# A minibinder against the delta subunit of ATP synthase

A proline set within a helix is the landmark of this site on the delta subunit of Escherichia coli ATP synthase. Beside it runs a largely hydrophobic surface with charged edges, and against this lies a 63-residue helical minibinder.

Target sequence: MSEFITVARPYAKAAFDFAVEHQSVERWQDMLAFAAEVTKNEQMAELLSGALAPETLAESFIAVCGEQLDENGQNLIRVMAENGRLNALPDVLEQFIHLRAVSEATAEVDVISAAALSEQQLAKISAAMEKRLSRKVKLNCKIDKSVMAGVIIRAGDMVIDGSVRGRLERLADVLQS

Starting binder: DPDSDLARYEQLIRALENDPNGPNAGPRLIAIRMYMYAFDDDTSERARRLYARAREVIDRVSQ

All structures here are predicted, and the binding outcomes are computed from them rather than measured.

The binder works mostly through its second helix. Its Met34, Tyr37 and Ala38 gather around that proline, the target's Pro10, while its Pro27, Ile30 and Ala31 cover the patch formed by target Asn75, Leu76 and Val79. At the edges, binder Arg8 pairs with target Glu82, binder Arg33 and Arg55 with target Glu21, and binder Asp40 with target Arg9 and Lys13. Each trial makes substitutions in the current lead, initially this starting design.

## The second helix and its charged flanks

In trial 1, predicted binding after R33K/Y37M/R55K is on par with that of the current lead, which stays. The pose changes, however. Binder residue 33 trades target Glu21 for Glu82, residue 37 leaves the Pro10 region for target Asn75, Arg78 and Val79, and residue 55 loses its salt bridge. Similar outcomes can conceal different interfaces.

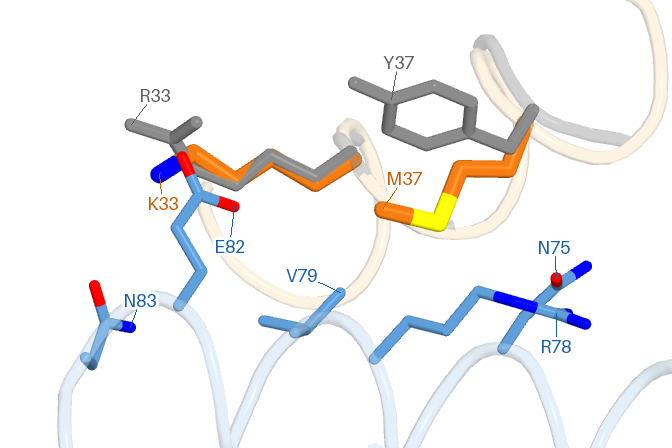
Y37M and R33K near target Asn75, Arg78, Val79 and Glu82, with the old binder laid onto the new pose, old side chains gray, new ones orange and target residues blue. Only one of the repeated predictions is pictured each time, with dashes for its possible hydrogen bonds; the text counts only contacts that most of the models share.

The predicted effect of G26Y/I30L/M34L/I58H in trial 2 is that binding gets far weaker. No reliable pose emerges. Leucine keeps binder positions 30 and 34 hydrophobic but changes their shape, and a bulky ring replaces a glycine that only grazed target Asn75. Any of these could disturb the fit.

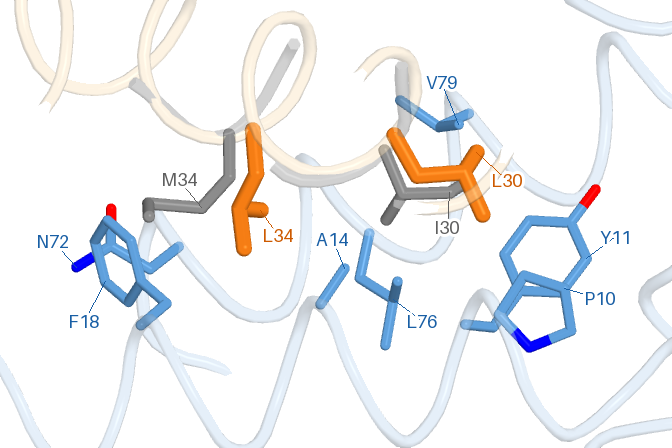
M34L and I30L, superposed in the new pose, near target Pro10, Tyr11, Leu76 and Val79.

In trial 3, the binder with P27S/A31M is expected to bind far less avidly than the current lead. Its placement becomes uncertain. Binder Pro27 rested on target Asn75 and Ala31 on target Val79, so lost proline packing or crowding by the longer methionine could be responsible.

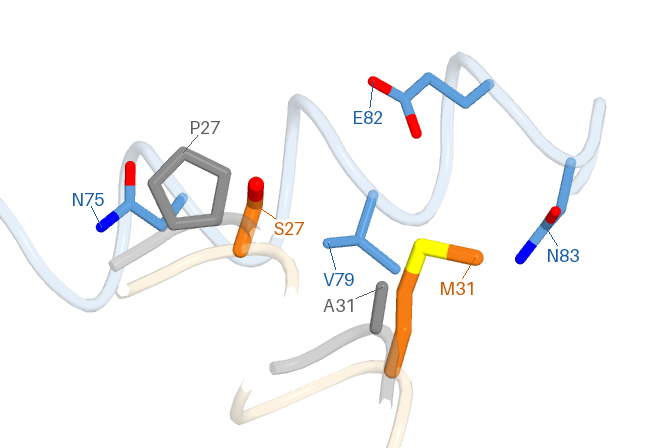
P27S and A31M beside target Asn75, Val79, Glu82 and Asn83.

With R8N/Y37Q in trial 4, the modelled hold on the target loosens sharply. There is no dependable pose to inspect, but asparagine cannot reproduce the salt bridge to target Glu82, and glutamine lacks the broad ring that lay across target Pro10, Lys13, Ala14 and Asp17.

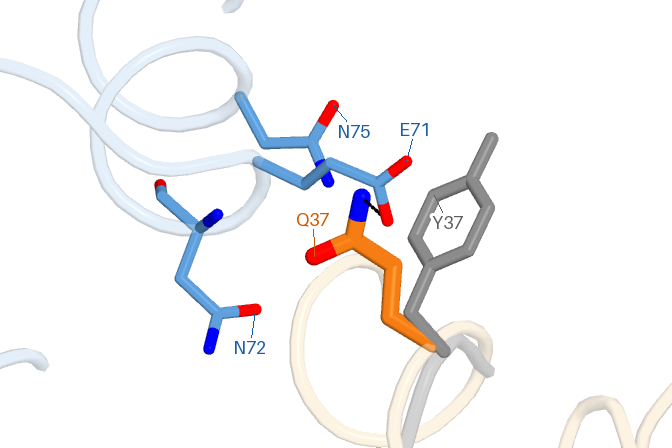
Y37Q, superposed in the new pose, near target Glu71, Asn72 and Asn75.

The G26N/A31V/M34Q/R55Y variant of trial 5 is predicted to associate far less readily than the current lead. It cannot be placed with confidence. A polar amide replaces the methionine that covered target Pro10 and Tyr11, and the charge facing target Glu21 disappears, though no single cause can be separated out.

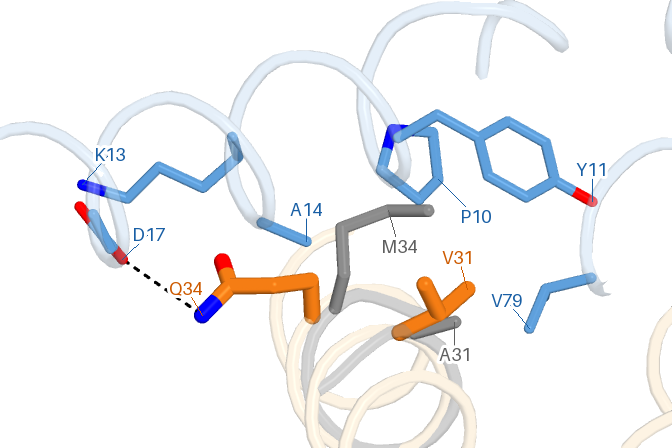
M34Q and A31V, superposed in the new pose, near target Pro10, Tyr11 and Val79.

In trial 6, with P27T/A38V/D40Q/R55I, computed binding suffers. Binder Thr27 hydrogen-bonds to target Asn75, and Val38 extends its packing to target Phe4. However, the salt bridges from binder positions 40 and 55 vanish, and Tyr37 slips off target Ala14 and Asp17. The gains apparently fail to cover the losses.

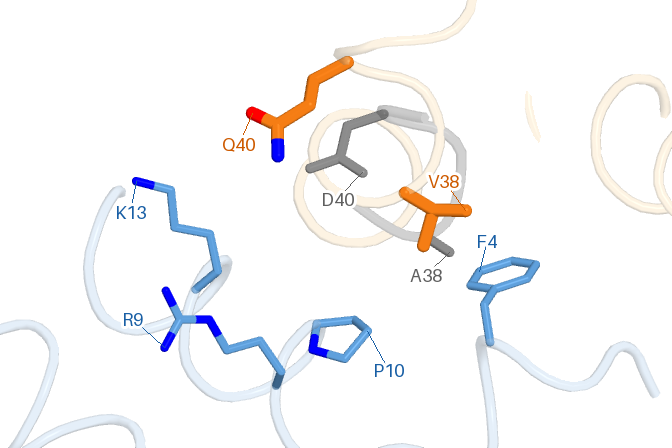
A38V and D40Q beside target Phe4, Arg9, Pro10 and Lys13.

## The hydrophobic centre and its borders

Predicted binding after I30V/R33I/S62R, trial 7, is far worse than that of the current lead. The pose is unresolved. Valine offers less bulk to target Leu76 and Val79, and isoleucine cannot do both jobs of binder Arg33, which lay along target Ala14 and Phe18 while pairing with Glu21.

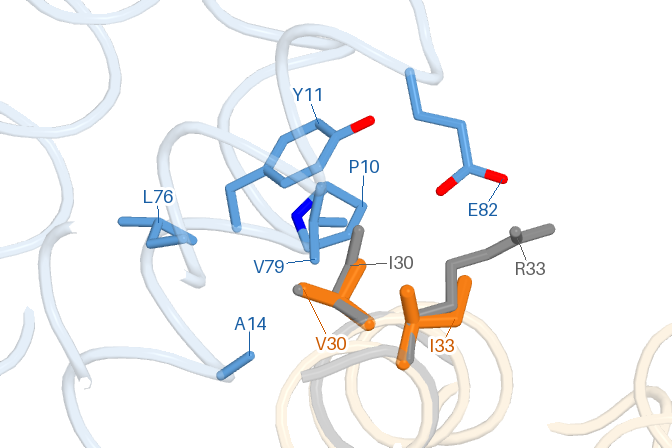
I30V and R33I, superposed in the new pose, near target Ala14, Leu76 and Val79.

In trial 8, the effect of R8Y/A31V/M34D is that predicted binding gets much weaker. No trustworthy arrangement appears. Burying a carboxylate where binder Met34 met target Pro10 and Tyr11 would be costly, although the lost charge at position 8 or the added bulk at 31 may contribute.

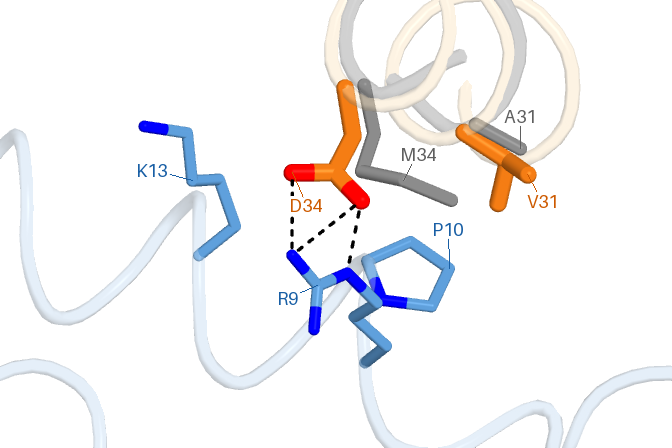
M34D and A31V, superposed in the new pose, near target Arg9, Pro10 and Lys13.

In trial 9, the binder with I30Y/D40W/R55H/I58R is expected to bind much less avidly than the current lead. It finds no convincing seat. Salt-bridging side chains are replaced in both its loop and its third helix, and the tyrosine brings a hydroxyl to a hydrophobic position, all plausible penalties.

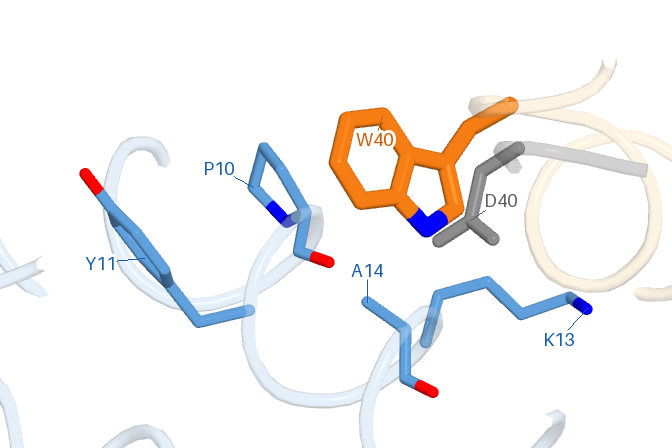
D40W, superposed in the new pose, near target Pro10, Tyr11, Lys13 and Ala14.

With P27K/I30F in trial 10, the predicted hold tightens greatly, and this variant becomes the current lead. Binder Phe30 keeps the contacts with target Leu76 and Val79 and, leaving Asn75, reaches across to Ala14 and Ala15. Binder Lys27 lies along target Asn75 and Arg78 and pairs with Glu82, which binder Arg8 releases. Fuller packing between the target's helices and a well-placed charge may both help, but their shares are unknown.

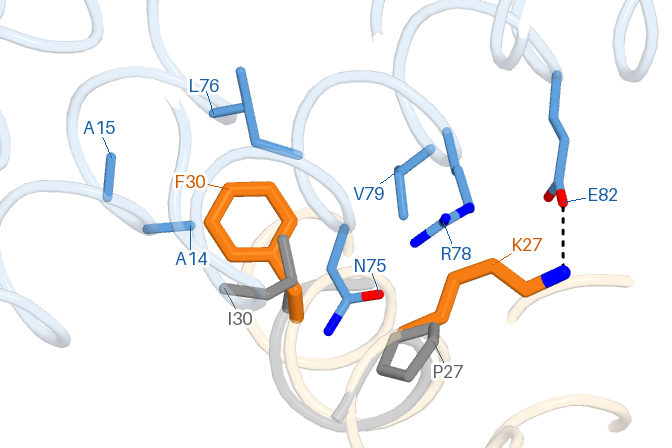
I30F and P27K among target Ala14, Ala15, Leu76, Arg78, Val79 and Glu82.

The F30M/M34R/Y37H/D40E variant of trial 11 is expected to associate about as readily as the current lead, and is not kept. Binder Met30 exchanges target Ala14 and Ala15 for Phe18 and Trp28. Binder Arg34 still covers target Pro10 and Tyr11, presumably with its aliphatic stem, and His37 retains the hydrogen bond that the lead's tyrosine makes to target Asp17. Binder Glu40 pairs with target Lys13 instead of Arg9.

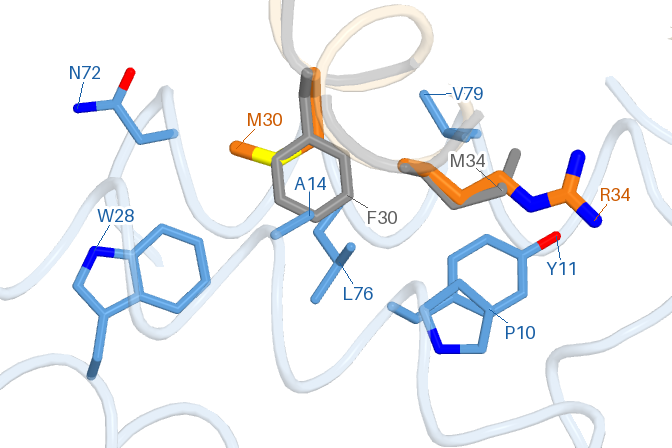
F30M and M34R beside target Pro10, Tyr11, Trp28, Leu76 and Val79.

With Y9F/F30M/Y37H/D40E in trial 12, computed binding is essentially unaffected, so the lead stands. Binder Met30 and His37 settle as in the previous trial, Glu40 reaches both target Arg9 and Lys13, and binder position 9 stays out of the interface. Flexible methionine seems a fair alternative to the phenyl ring.

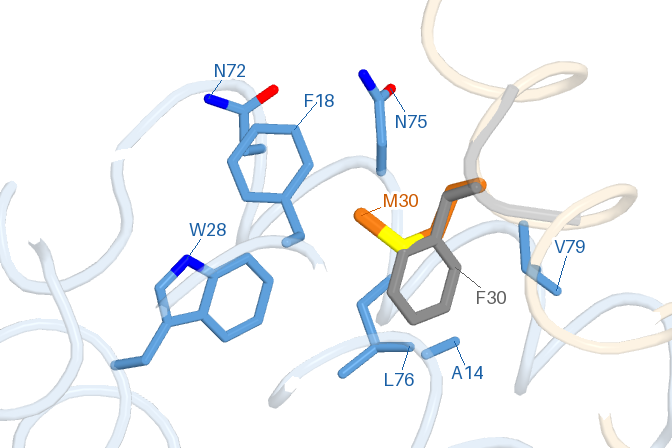
F30M among target Phe18, Trp28, Leu76 and Val79.

## The binder's outer surface and central helix

Predicted binding after D3Q/A38Q/E56A, trial 13, is slightly better than that of the current lead, and these substitutions are carried forward. Binder Gln38 touches target Pro10 just as alanine did, while positions 3 and 56 have no lasting target contact. The contacts do not explain this small gain.

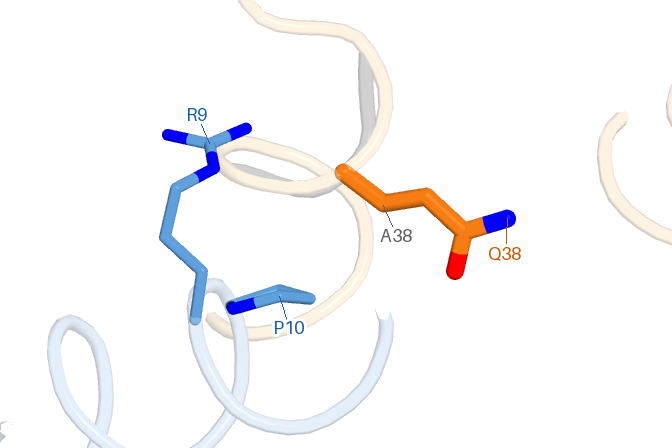
A38Q beside target Arg9 and Pro10.

The expected effect of F30V/D40E in trial 14 is that binding gets weaker. Binder Val30 keeps target Leu76 and Val79 but falls short of Ala14 and Ala15. The loop's salt bridge moves to target Lys13, and binder Tyr37 loses its backbone hydrogen bond to target Arg9. Since D40E was tolerated in earlier combinations, the smaller side chain at 30 is the likelier cause.

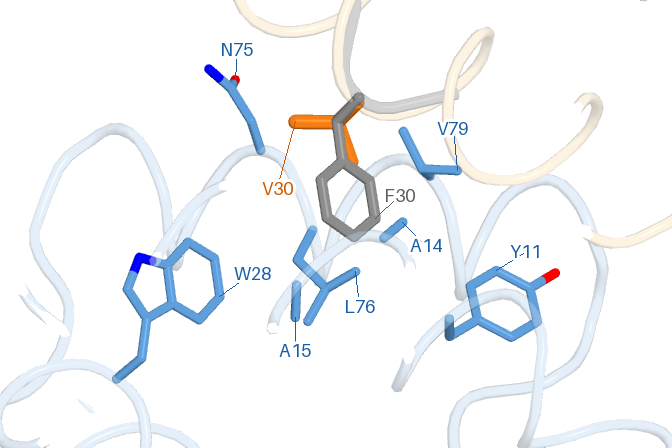
F30V among target Ala14, Ala15, Trp28, Leu76 and Val79.

In trial 15, the binder with E45P/A52R is predicted to bind about as avidly as the current lead, which is retained. Neither of these third-helix positions engages the target, before or after. Binder Tyr37 and Asp40 lose their links to target Arg9, apparently at little cost.

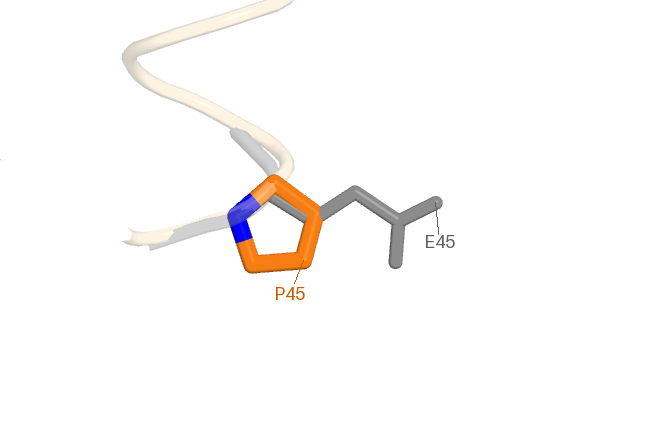
E45P on the binder, with no target residue near enough to be drawn.

With F30M/Y37H/A52R in trial 16, the modelled hold is about unchanged, and the lead again stays. Binder Met30 turns toward target Phe18 and Trp28, while His37 keeps the hydrogen bond to target Asp17 but not the backbone bond to Arg9. Salt bridges to target Lys13 and Glu21 return without evident net benefit.

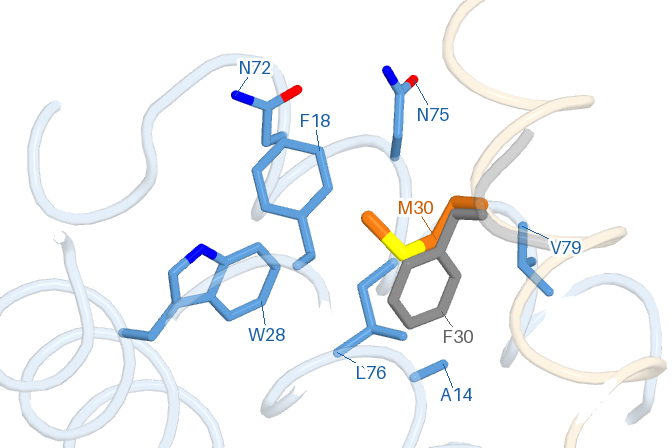
F30M beside target Phe18, Trp28, Asn75, Leu76 and Val79.

The N24E/L29A/F30M/Y37H variant of trial 17 is predicted to associate slightly more readily than the current lead, and replaces it. Binder Met30 packs as in trial 16, but His37 now preserves the backbone hydrogen bond to target Arg9, and Asp40 again adds target Lys13. Binder Glu24 and Ala29 make no persistent target contact. They may help indirectly, though neither is tested alone.

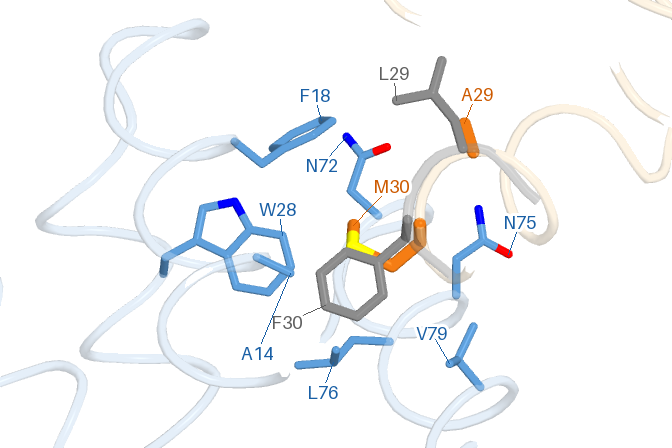
F30M and L29A, shown with target Phe18, Trp28, Asn75, Leu76 and Val79.

## The whole interface

The trial 17 design is the best overall, with predicted binding far better than at the start. It carries D3Q/N24E/P27K/L29A/I30M/Y37H/A38Q/E56A.

Final binder: DPQSDLARYEQLIRALENDPNGPEAGKRAMAIRMYMHQFDDDTSERARRLYARARAVIDRVSQ

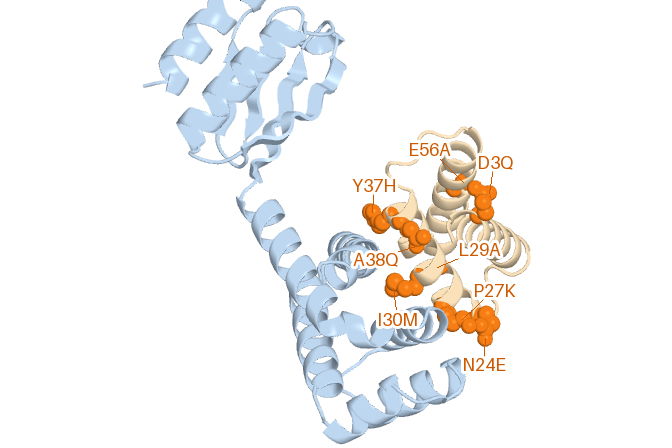
The final complex, with the target pale blue, the binder pale orange and side chains that differ from the start as orange spheres.

The predictions favor a helix that spans the target from Pro10 to Val79, with a large hydrophobic side chain at binder position 30. Phenylalanine reaches target Ala14 and Ala15, while methionine, tested only alongside His37, reaches target Phe18 and Trp28. Valine, leucine and tyrosine there appear only in poorer variants, always with other substitutions.

Binder position 37 suits a ring that can cover target Pro10, Lys13 and Ala14 and hydrogen-bond to Asp17, as tyrosine and histidine do. Position 34 seems to want a long side chain, methionine or arginine, over target Pro10 and Tyr11. Position 31 is safest as alanine against target Val79.

At the edges, the predictions favor complementary charges: lysine at 27 or arginine at 8 near target Glu82, arginine at 33 facing target Glu21, and an acid at 40 facing target Arg9 and Lys13. They argue against combinations that shrink binder residue 30, enlarge 31, put a short or acidic side chain at 34, or strip several salt bridges at once.